Interviewer: What does the surface this nanobody covers look like? The target is the 3-hydroxyacyl-[acyl-carrier-protein] dehydratase from Dyadobacter, possibly one domain of it: MFLNSLYTVRSIDQEEGVIMAEIRLDASHPIYRGHFPGMPVTPGVIQLEIVKEIMQQHLGRKLRLKNMRTCKFLQILNPEETPVVNIGIKFTDGEFLEVMSSGSFKETVYFKAQSSYA
The starting nanobody, numbered like the target straight along the chain: QVQLVESGGGLVQAGGSLRLSCAASGNISSIYKMGWYRQTPGSQRELVATIIRIAAFDAGNTNYVDSVKGRFTISGDNAKNTVYLQMSSLKPEDTAVYYCNLSTRLRGGPGGPDYWGQGTQVTVSS

This is the structural model for those sequences.
């Protein structure tokens, strides 16, 4: 679990089927020592785990990834350059939870994904 | 610094149709809400329709005020950062100045600006 360790949620906003969260990354977190001296990089799987953690906490339910339909990492997420990230989540709850998610700051999109969860 | 450019207003007979357009440009967040509001003299601006966009995805969540449901449709062109309001079965009570709005917050919070267009007149004659 990375919440309150790697990142904190600074604010969260919700309407029906939409979650928008502003998070702050901790550039001093131990994962950045192995990824890489002088140029810290947030691994893509951790970016996706952050999305899952935000959804689980805000929806109050456990989620298990069923399908990663698309996943693109568009820019390197360096917590020293970009400590604040906006996580946007659009979801539709049916047989499975269908999710569209992104991480961005200002004009830059760092990742986007389409996935389903049980 | 976001700019909104509106077009499509005019005079139309009751039962007619108009299509409003609003193109957004500038430093736009990857997540934003666009919408249309309308105002008659002496009243507050009334929400008409909104659409929420998350970057690179075509689908957006829409919402409408009850008085226009089934008659108006909001849609977006994500490649152009443009939203449209297709207005059908127009009534004299739809006469108003229509304003485009863009917000980067779902709820109006302190410090986050709403951006507004200059407004376009829609007049529906009986």
């Amino acid at each position: 679990m990375f919440l309150n360790s790697l990142y904190t949620v600074r604010s969260i906003d919700q309407e029906e089927g939409v979650i928008m969260a502003e998070i702050r990354l901790d550039a001093s977190h131990p994962i950045y020592r192995g990824h890489f001296p002088g140029m810290p990089v947030t691994p893509g799987v951790i970016q996706l785990e952050i999305v899952k953690e935000i959804m689980q906490q805000h929806l109050g339910r456990k989620l298990r990834l069923k399908n990663m339909r698309t996943c693109k990492f568009l820019q390197i997420l360096n917590p020293e350059e970009t400590p604040v990230v906006n996580i946007g989540i659009k979801f539709t709850d049916g047989e499975f939870l269908e999710v569209m998610s992104s991480g961005s700051f200002k004009e830059t999109v760092y990742f986007k994904a389409q996935s389903s969860y049980a | 610094q976001v700019q909104l450019v509106e077009s499509g207003g005019g005079l139309v007979q009751a039962g007619g149709s108009l299509r409003l357009s609003c193109a957004a440009s500038g430093n736009i967040s990857s997540i934003y809400k666009m919408g249309w509001y309308r105002q008659t003299p002496g009243s507050q601006r009334e929400l008409v329709a909104t659409i929420i966009r998350i970057a690179a995805f075509d689908a957006g969540n829409t919402n409408y005020v009850d008085s226009v449901k089934g008659r108006f449709t909001i849609s977006g062109d994500n490649a152009k950062n443009t939203v449209y309001l297709q207005m059908s079965s127009l009534k004299p009570e739809d006469t108003a100045v229509y304003y485009c709005n863009l917000s980067t917050r779902l709820r109006g919070g302190p410090g986050g600006p709403d951006y507004w267009g200059q407004g376009t007149q829609v007049t529906v004659s009986s």

Designer: It is mostly β-strand, with mixed chemistry. D13, Q14 and E15 bring polarity and negative charge, with V18 and M20 close by as greasy neighbors. G88, I89 and K90 lie on another strand, as do M100, S101, S102 and S104. V109 and the stretch K112, A113, Q114 complete the strands, while E16, K106 and E107 sit in loops. All of this is computed, not measured: the structures are models, and each effect comes from comparing how a structure prediction model scores the interfaces.

Interviewer: Take I31P first. What does I31, in CDR1, touch in the starting design?

Designer: Nothing that can be stated reliably, because the model doesn't settle on a trustworthy placement for the starting nanobody. The swap is predicted to leave binding about where it was, so the starting design stays the reference. P31 has no dependable placement either, so the contacts can't explain the result.

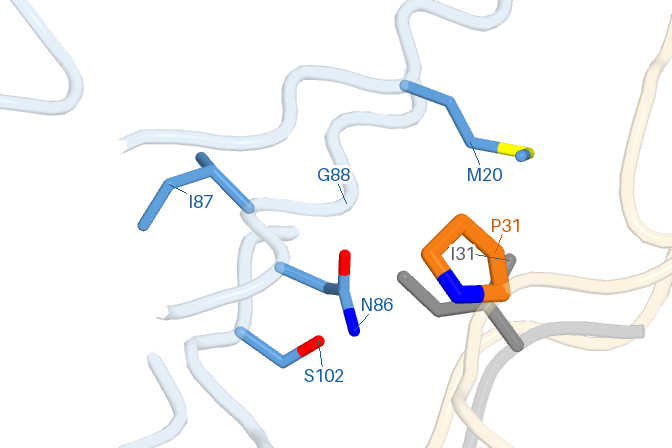
I31P in close-up, with the old side chain in gray, the new one in orange, and target residues M20, N86, I87, G88 and S102 in blue. Throughout, dashed lines are the polar contacts of just the one model drawn; the text counts only contacts that most of the models share.

Interviewer: Next is A56G, in CDR2. What does A56 do beforehand?

Designer: Its contacts are equally uncertain in the starting design. The swap is predicted to improve binding strongly, and G56 is carried forward in the new reference. The backbone of G56 now hydrogen-bonds to target K112. Glycine has no side chain, so a likely reason is that it lets the backbone come close at this spot.

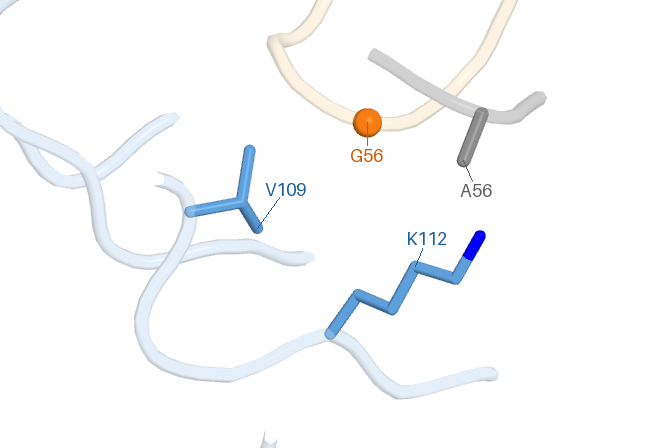
A56G in close-up, with target residues V109 and K112.

Interviewer: On that reference, consider S30T in CDR1. What is S30 doing?

Designer: It hydrogen-bonds to target N86 and rests against it. Binding is predicted to hold steady with threonine, and the reference keeps S30. T30 only grazes N86, and the binder's N61 loses its contact with target K90. The S30 hydrogen bond probably contributes little, since weakening this contact costs nothing clear.

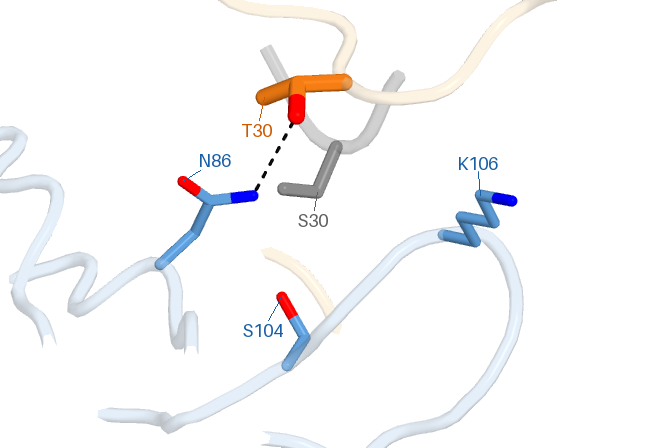
S30T in close-up, with target residues N86, S104 and K106.

Interviewer: What about I28R, also in CDR1? Where does I28 sit?

Designer: At the edge, with only a faint contact to target E107. This mutant is predicted to impair binding plainly, so I28 stays. R28 lies faintly near K106 instead, and two positive charges side by side may be part of the cost. Elsewhere I31 gains contact with V18 and G88, and I54 with K90, while S30 loses its hydrogen bond to N86. Those gains don't rescue the mutant.

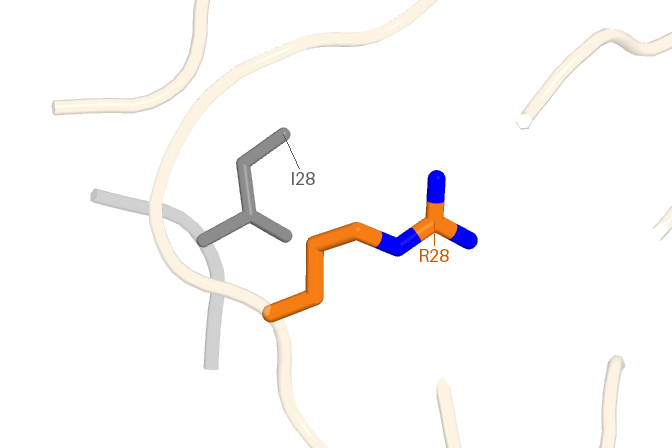
I28R in close-up, with no target residue close enough to be drawn.

Interviewer: Now A55H, in CDR2. What does A55 contribute?

Designer: Its backbone hydrogen-bonds to target S102. Histidine here is predicted to impair binding severely, and the reference keeps A55. The mutant has no placement reliable enough to read contacts from. Histidine is much larger than alanine, so crowding is a plausible cause, though the model can't show it directly.

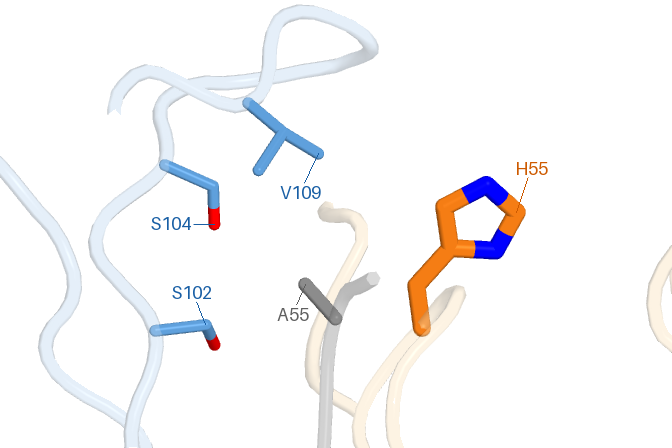
A55H in close-up, with target residues S102, S104 and V109.

Interviewer: Return to position 30 with S30W. The serine still bonds to N86 in the reference. What does tryptophan do?

Designer: No clear change in binding is predicted, and S30 remains. W30 makes no lasting contact with the target, while the binder's Y32 now rests against M20. Both threonine and tryptophan give up the serine's hydrogen bond without a clear penalty, which suggests this position carries little of the interface.

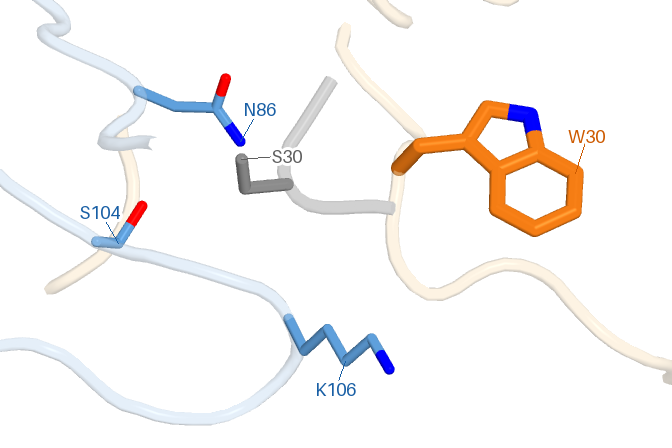
S30W in close-up, with target residues N86, S104 and K106.

Interviewer: And G56K, at the CDR2 glycine whose backbone bonds to K112?

Designer: Lysine is predicted to impair binding severely, so G56 stays. The mutant no longer has a dependable placement. A long side chain probably doesn't fit where the glycine sits, and its positive charge would be a poor match for K112 nearby.

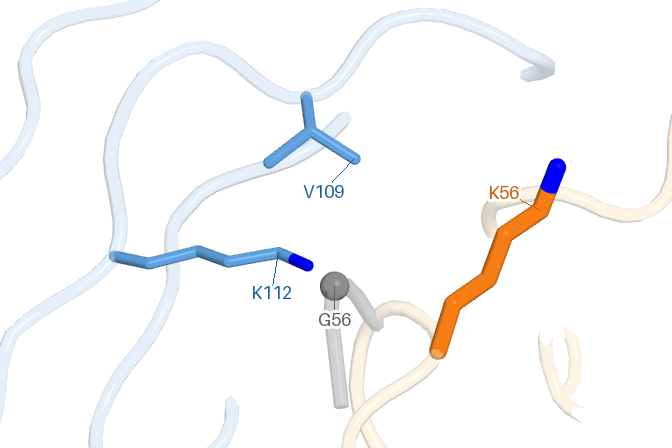
G56K in close-up, with target residues V109 and K112.

Interviewer: Y32K is in CDR1. What does Y32 touch in the reference?

Designer: It has no lasting contact with the target. The swap is predicted to improve binding strongly, and K32 joins G56 in the new reference. K32 forms a salt bridge with target D13 and lies along M20. The likely reason is charge: a positive side chain meets a negative one. S29 also gains contact with K106 and I54 with K90, while S30 loses its hydrogen bond to N86, another sign that this bond is expendable.

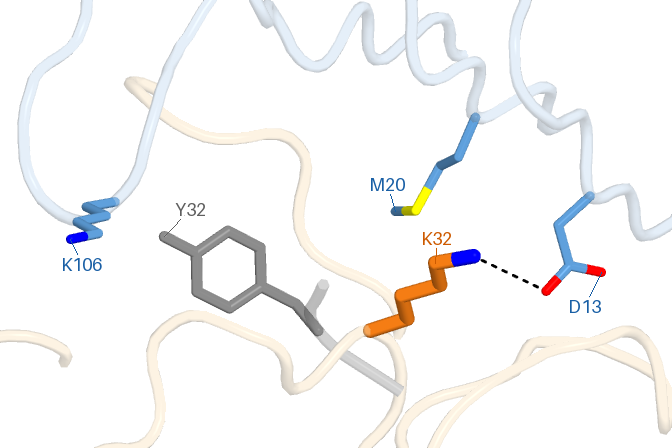
Y32K in close-up, with target residues D13, M20 and K106.

Interviewer: With K32 in place, what happens with G56Q? The glycine's backbone still bonds to K112.

Designer: The prediction is a severe loss of binding, and G56 is kept. Q56 rests against V109, but the backbone bond to K112 is gone. So are A55's backbone bond to S102 and I54's contacts with I89 and K90. Glutamine is uncharged, so charge alone can't explain the trouble at this position; side-chain bulk is the simpler inference.

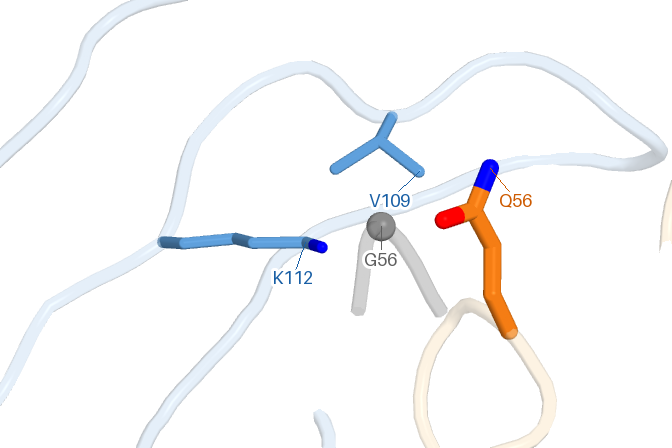
G56Q in close-up, with the old binder laid onto the new pose and target residues V109 and K112.

Interviewer: R53K is in CDR2. What is R53 doing?

Designer: Very little: it just reaches target M20. Lysine is predicted to bind about as well, and the reference keeps R53. K53 has the same slight contact with M20, and the positive charge is unchanged, which fits the flat result. S29 loses its contact with K106 and I54 loses K90, apparently without a clear cost.

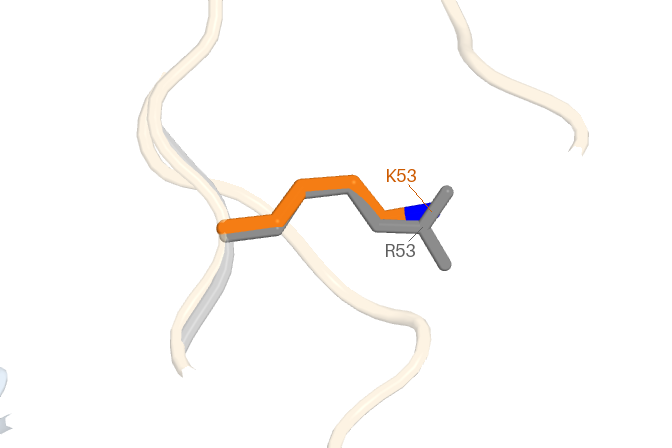
R53K in close-up, with no target residue close enough to be drawn.

Interviewer: P110S moves to CDR3. Does P110 meet the target?

Designer: Not in any lasting way. Serine is expected to make no real difference to binding, so P110 stays. S110 doesn't hold on to the target either, and the only other change is that S29 loses K106. A position away from the contacts probably has little direct say.

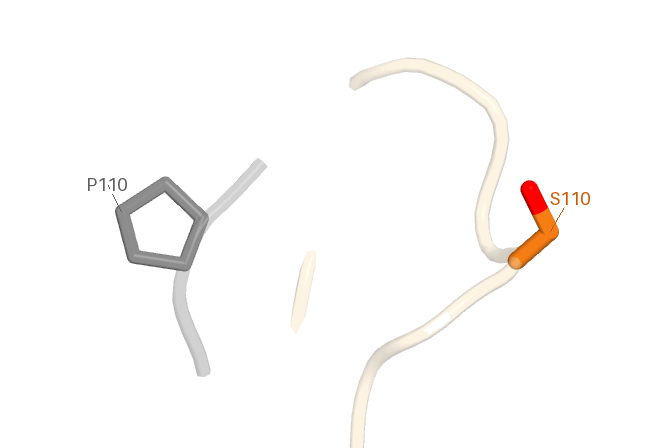
P110S in close-up, with the old binder laid onto the new pose and no target residue close enough to be drawn.

Interviewer: How about F57Y, back in CDR2? What does F57 cover?

Designer: Its ring lies against target M100, K112 and Q114. Binding is predicted to stay level with tyrosine, and F57 remains in the reference. Y57 keeps all three contacts, and its side chain adds hydrogen bonds to the backbone of S101 and A113. N61 also gains a hydrogen bond to K90, while I54 loses contact with that lysine. The preserved aromatic ring probably explains why nothing is lost; why the added bonds bring no gain is not clear from the contacts.

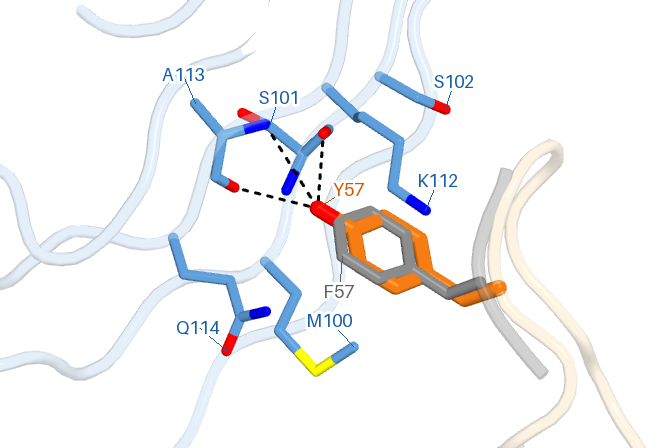
F57Y in close-up, with target residues M100, S101, S102, K112, A113 and Q114.

Interviewer: And F57E, which puts an acid where that ring lies against M100, K112 and Q114?

Designer: Glutamate is predicted to impair binding plainly, and F57 stays. E57 keeps only the contact with M100. Even with K112 nearby, no salt bridge appears. The likely loss is the broad, greasy ring, which tyrosine retains and glutamate doesn't.

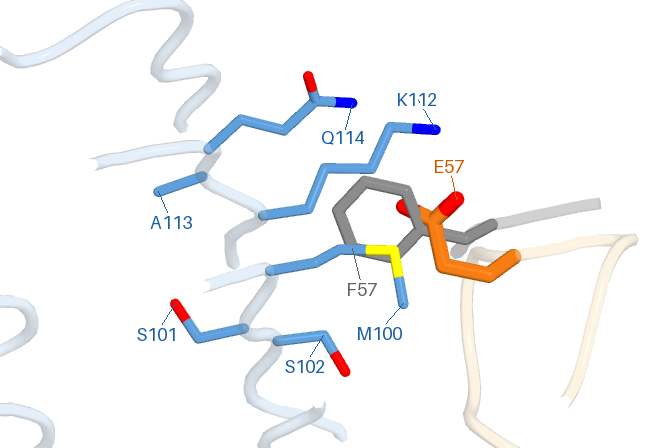
F57E in close-up, with target residues M100, S101, S102, K112, A113 and Q114.

Interviewer: G56A adds just a methyl group to the glycine that bonds to K112. What does that do?

Designer: Even that is predicted to impair binding plainly, though less than lysine or glutamine does, so G56 stays. A56 touches V109 and K112 through its side chain, but the backbone bond to K112 disappears, and I54 loses I89 and K90. All three replacements fit the same inference: there is little room for a side chain here.

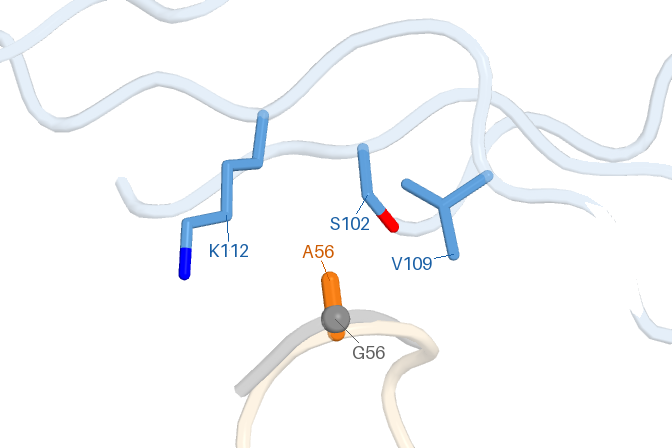
G56A in close-up, with target residues S102, V109 and K112.

Interviewer: I52Y is in CDR2 as well. What does I52 touch?

Designer: It nestles against target E15 and V18. Tyrosine is predicted to impair binding plainly, and the reference keeps I52. Y52 holds both contacts and adds a hydrogen bond to E15, while the backbone of R107 gains one to E15 too. S29 loses K106 and N61 loses V18. The contacts don't really explain the drop; tyrosine's larger size may disturb the fit.

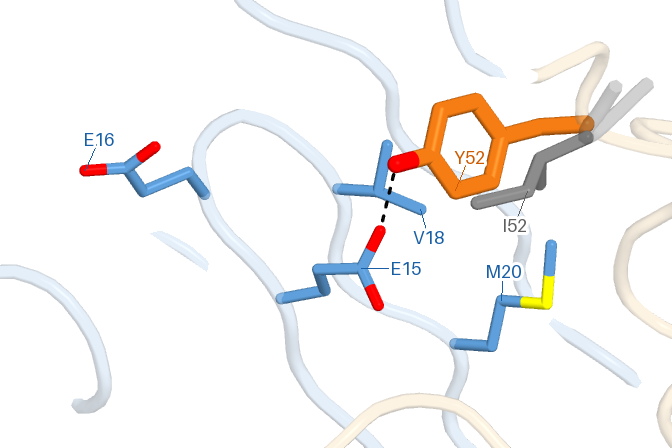
I52Y in close-up, with target residues E15, E16, V18 and M20.

Interviewer: Then I52L, a greasy residue for a greasy residue, at the spot touching E15 and V18?

Designer: This mutant, too, is predicted to impair binding plainly, so I52 stays. L52 keeps V18 but loses E15, and I54 loses I89. Leucine is as greasy as isoleucine and much the same size, so the branching of the side chain may matter. That is a tentative reading.

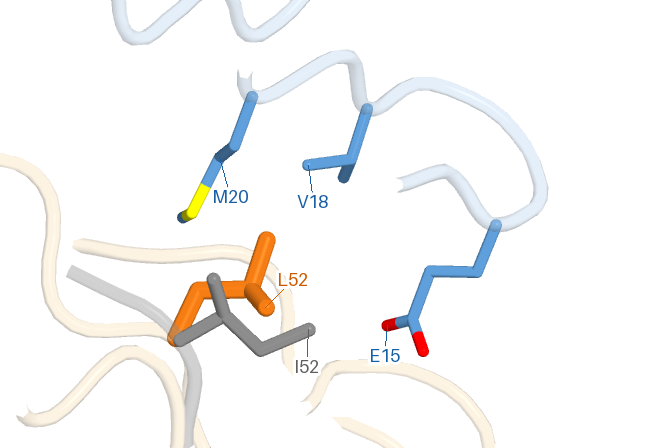
I52L in close-up, with target residues E15, V18 and M20.

Interviewer: Which design stands as the overall best?

Designer: The reference carrying A56G and Y32K, predicted to bind far better than the starting design. The model is only moderately confident in its interface, and whether it binds in reality is unknown. Its sequence: QVQLVESGGGLVQAGGSLRLSCAASGNISSIKKMGWYRQTPGSQRELVATIIRIAGFDAGNTNYVDSVKGRFTISGDNAKNTVYLQMSSLKPEDTAVYYCNLSTRLRGGPGGPDYWGQGTQVTVSS

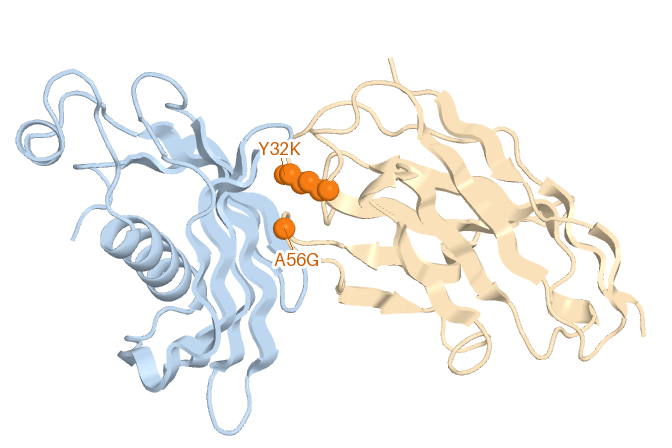
The whole final complex, with the target in pale blue, the binder in pale orange, and the changed side chains, G56 and K32, as orange spheres.

Interviewer: So what does this target want from a binder?

Designer: The predictions favor a positive side chain in CDR1 facing the acidic strand. K32 pairs with D13, and its neighbor K33, never varied here, pairs with E15. I28 is better left uncharged: arginine there ends up near K106 and is predicted to hurt.

In CDR2, they favor glycine at 56, since alanine, glutamine and lysine all cost binding and lose the backbone bond to K112. Small A55 looks preferable to histidine, the one alternative tried. Position 57 wants an aromatic ring against M100, K112 and Q114: phenylalanine and tyrosine do equally well, and glutamate does worse. Position 52 favors isoleucine over both tyrosine and leucine, for reasons the contacts only partly show. I54, against G88, I89 and K90, and L106 in CDR3, which reaches D13, Q14 and M20, also belong to the modelled interface, but neither is tested by a swap.

Positions 30, 53 and 110 tolerate the few changes tried, so they look like weaker places to seek gains. I31P also makes no clear difference, but it is tried only in the starting design, where the placement is unreliable, so that position remains open. The broader caution is that a new contact is no guarantee: Y52 and Q56 both gain one, and both are predicted to bind less well.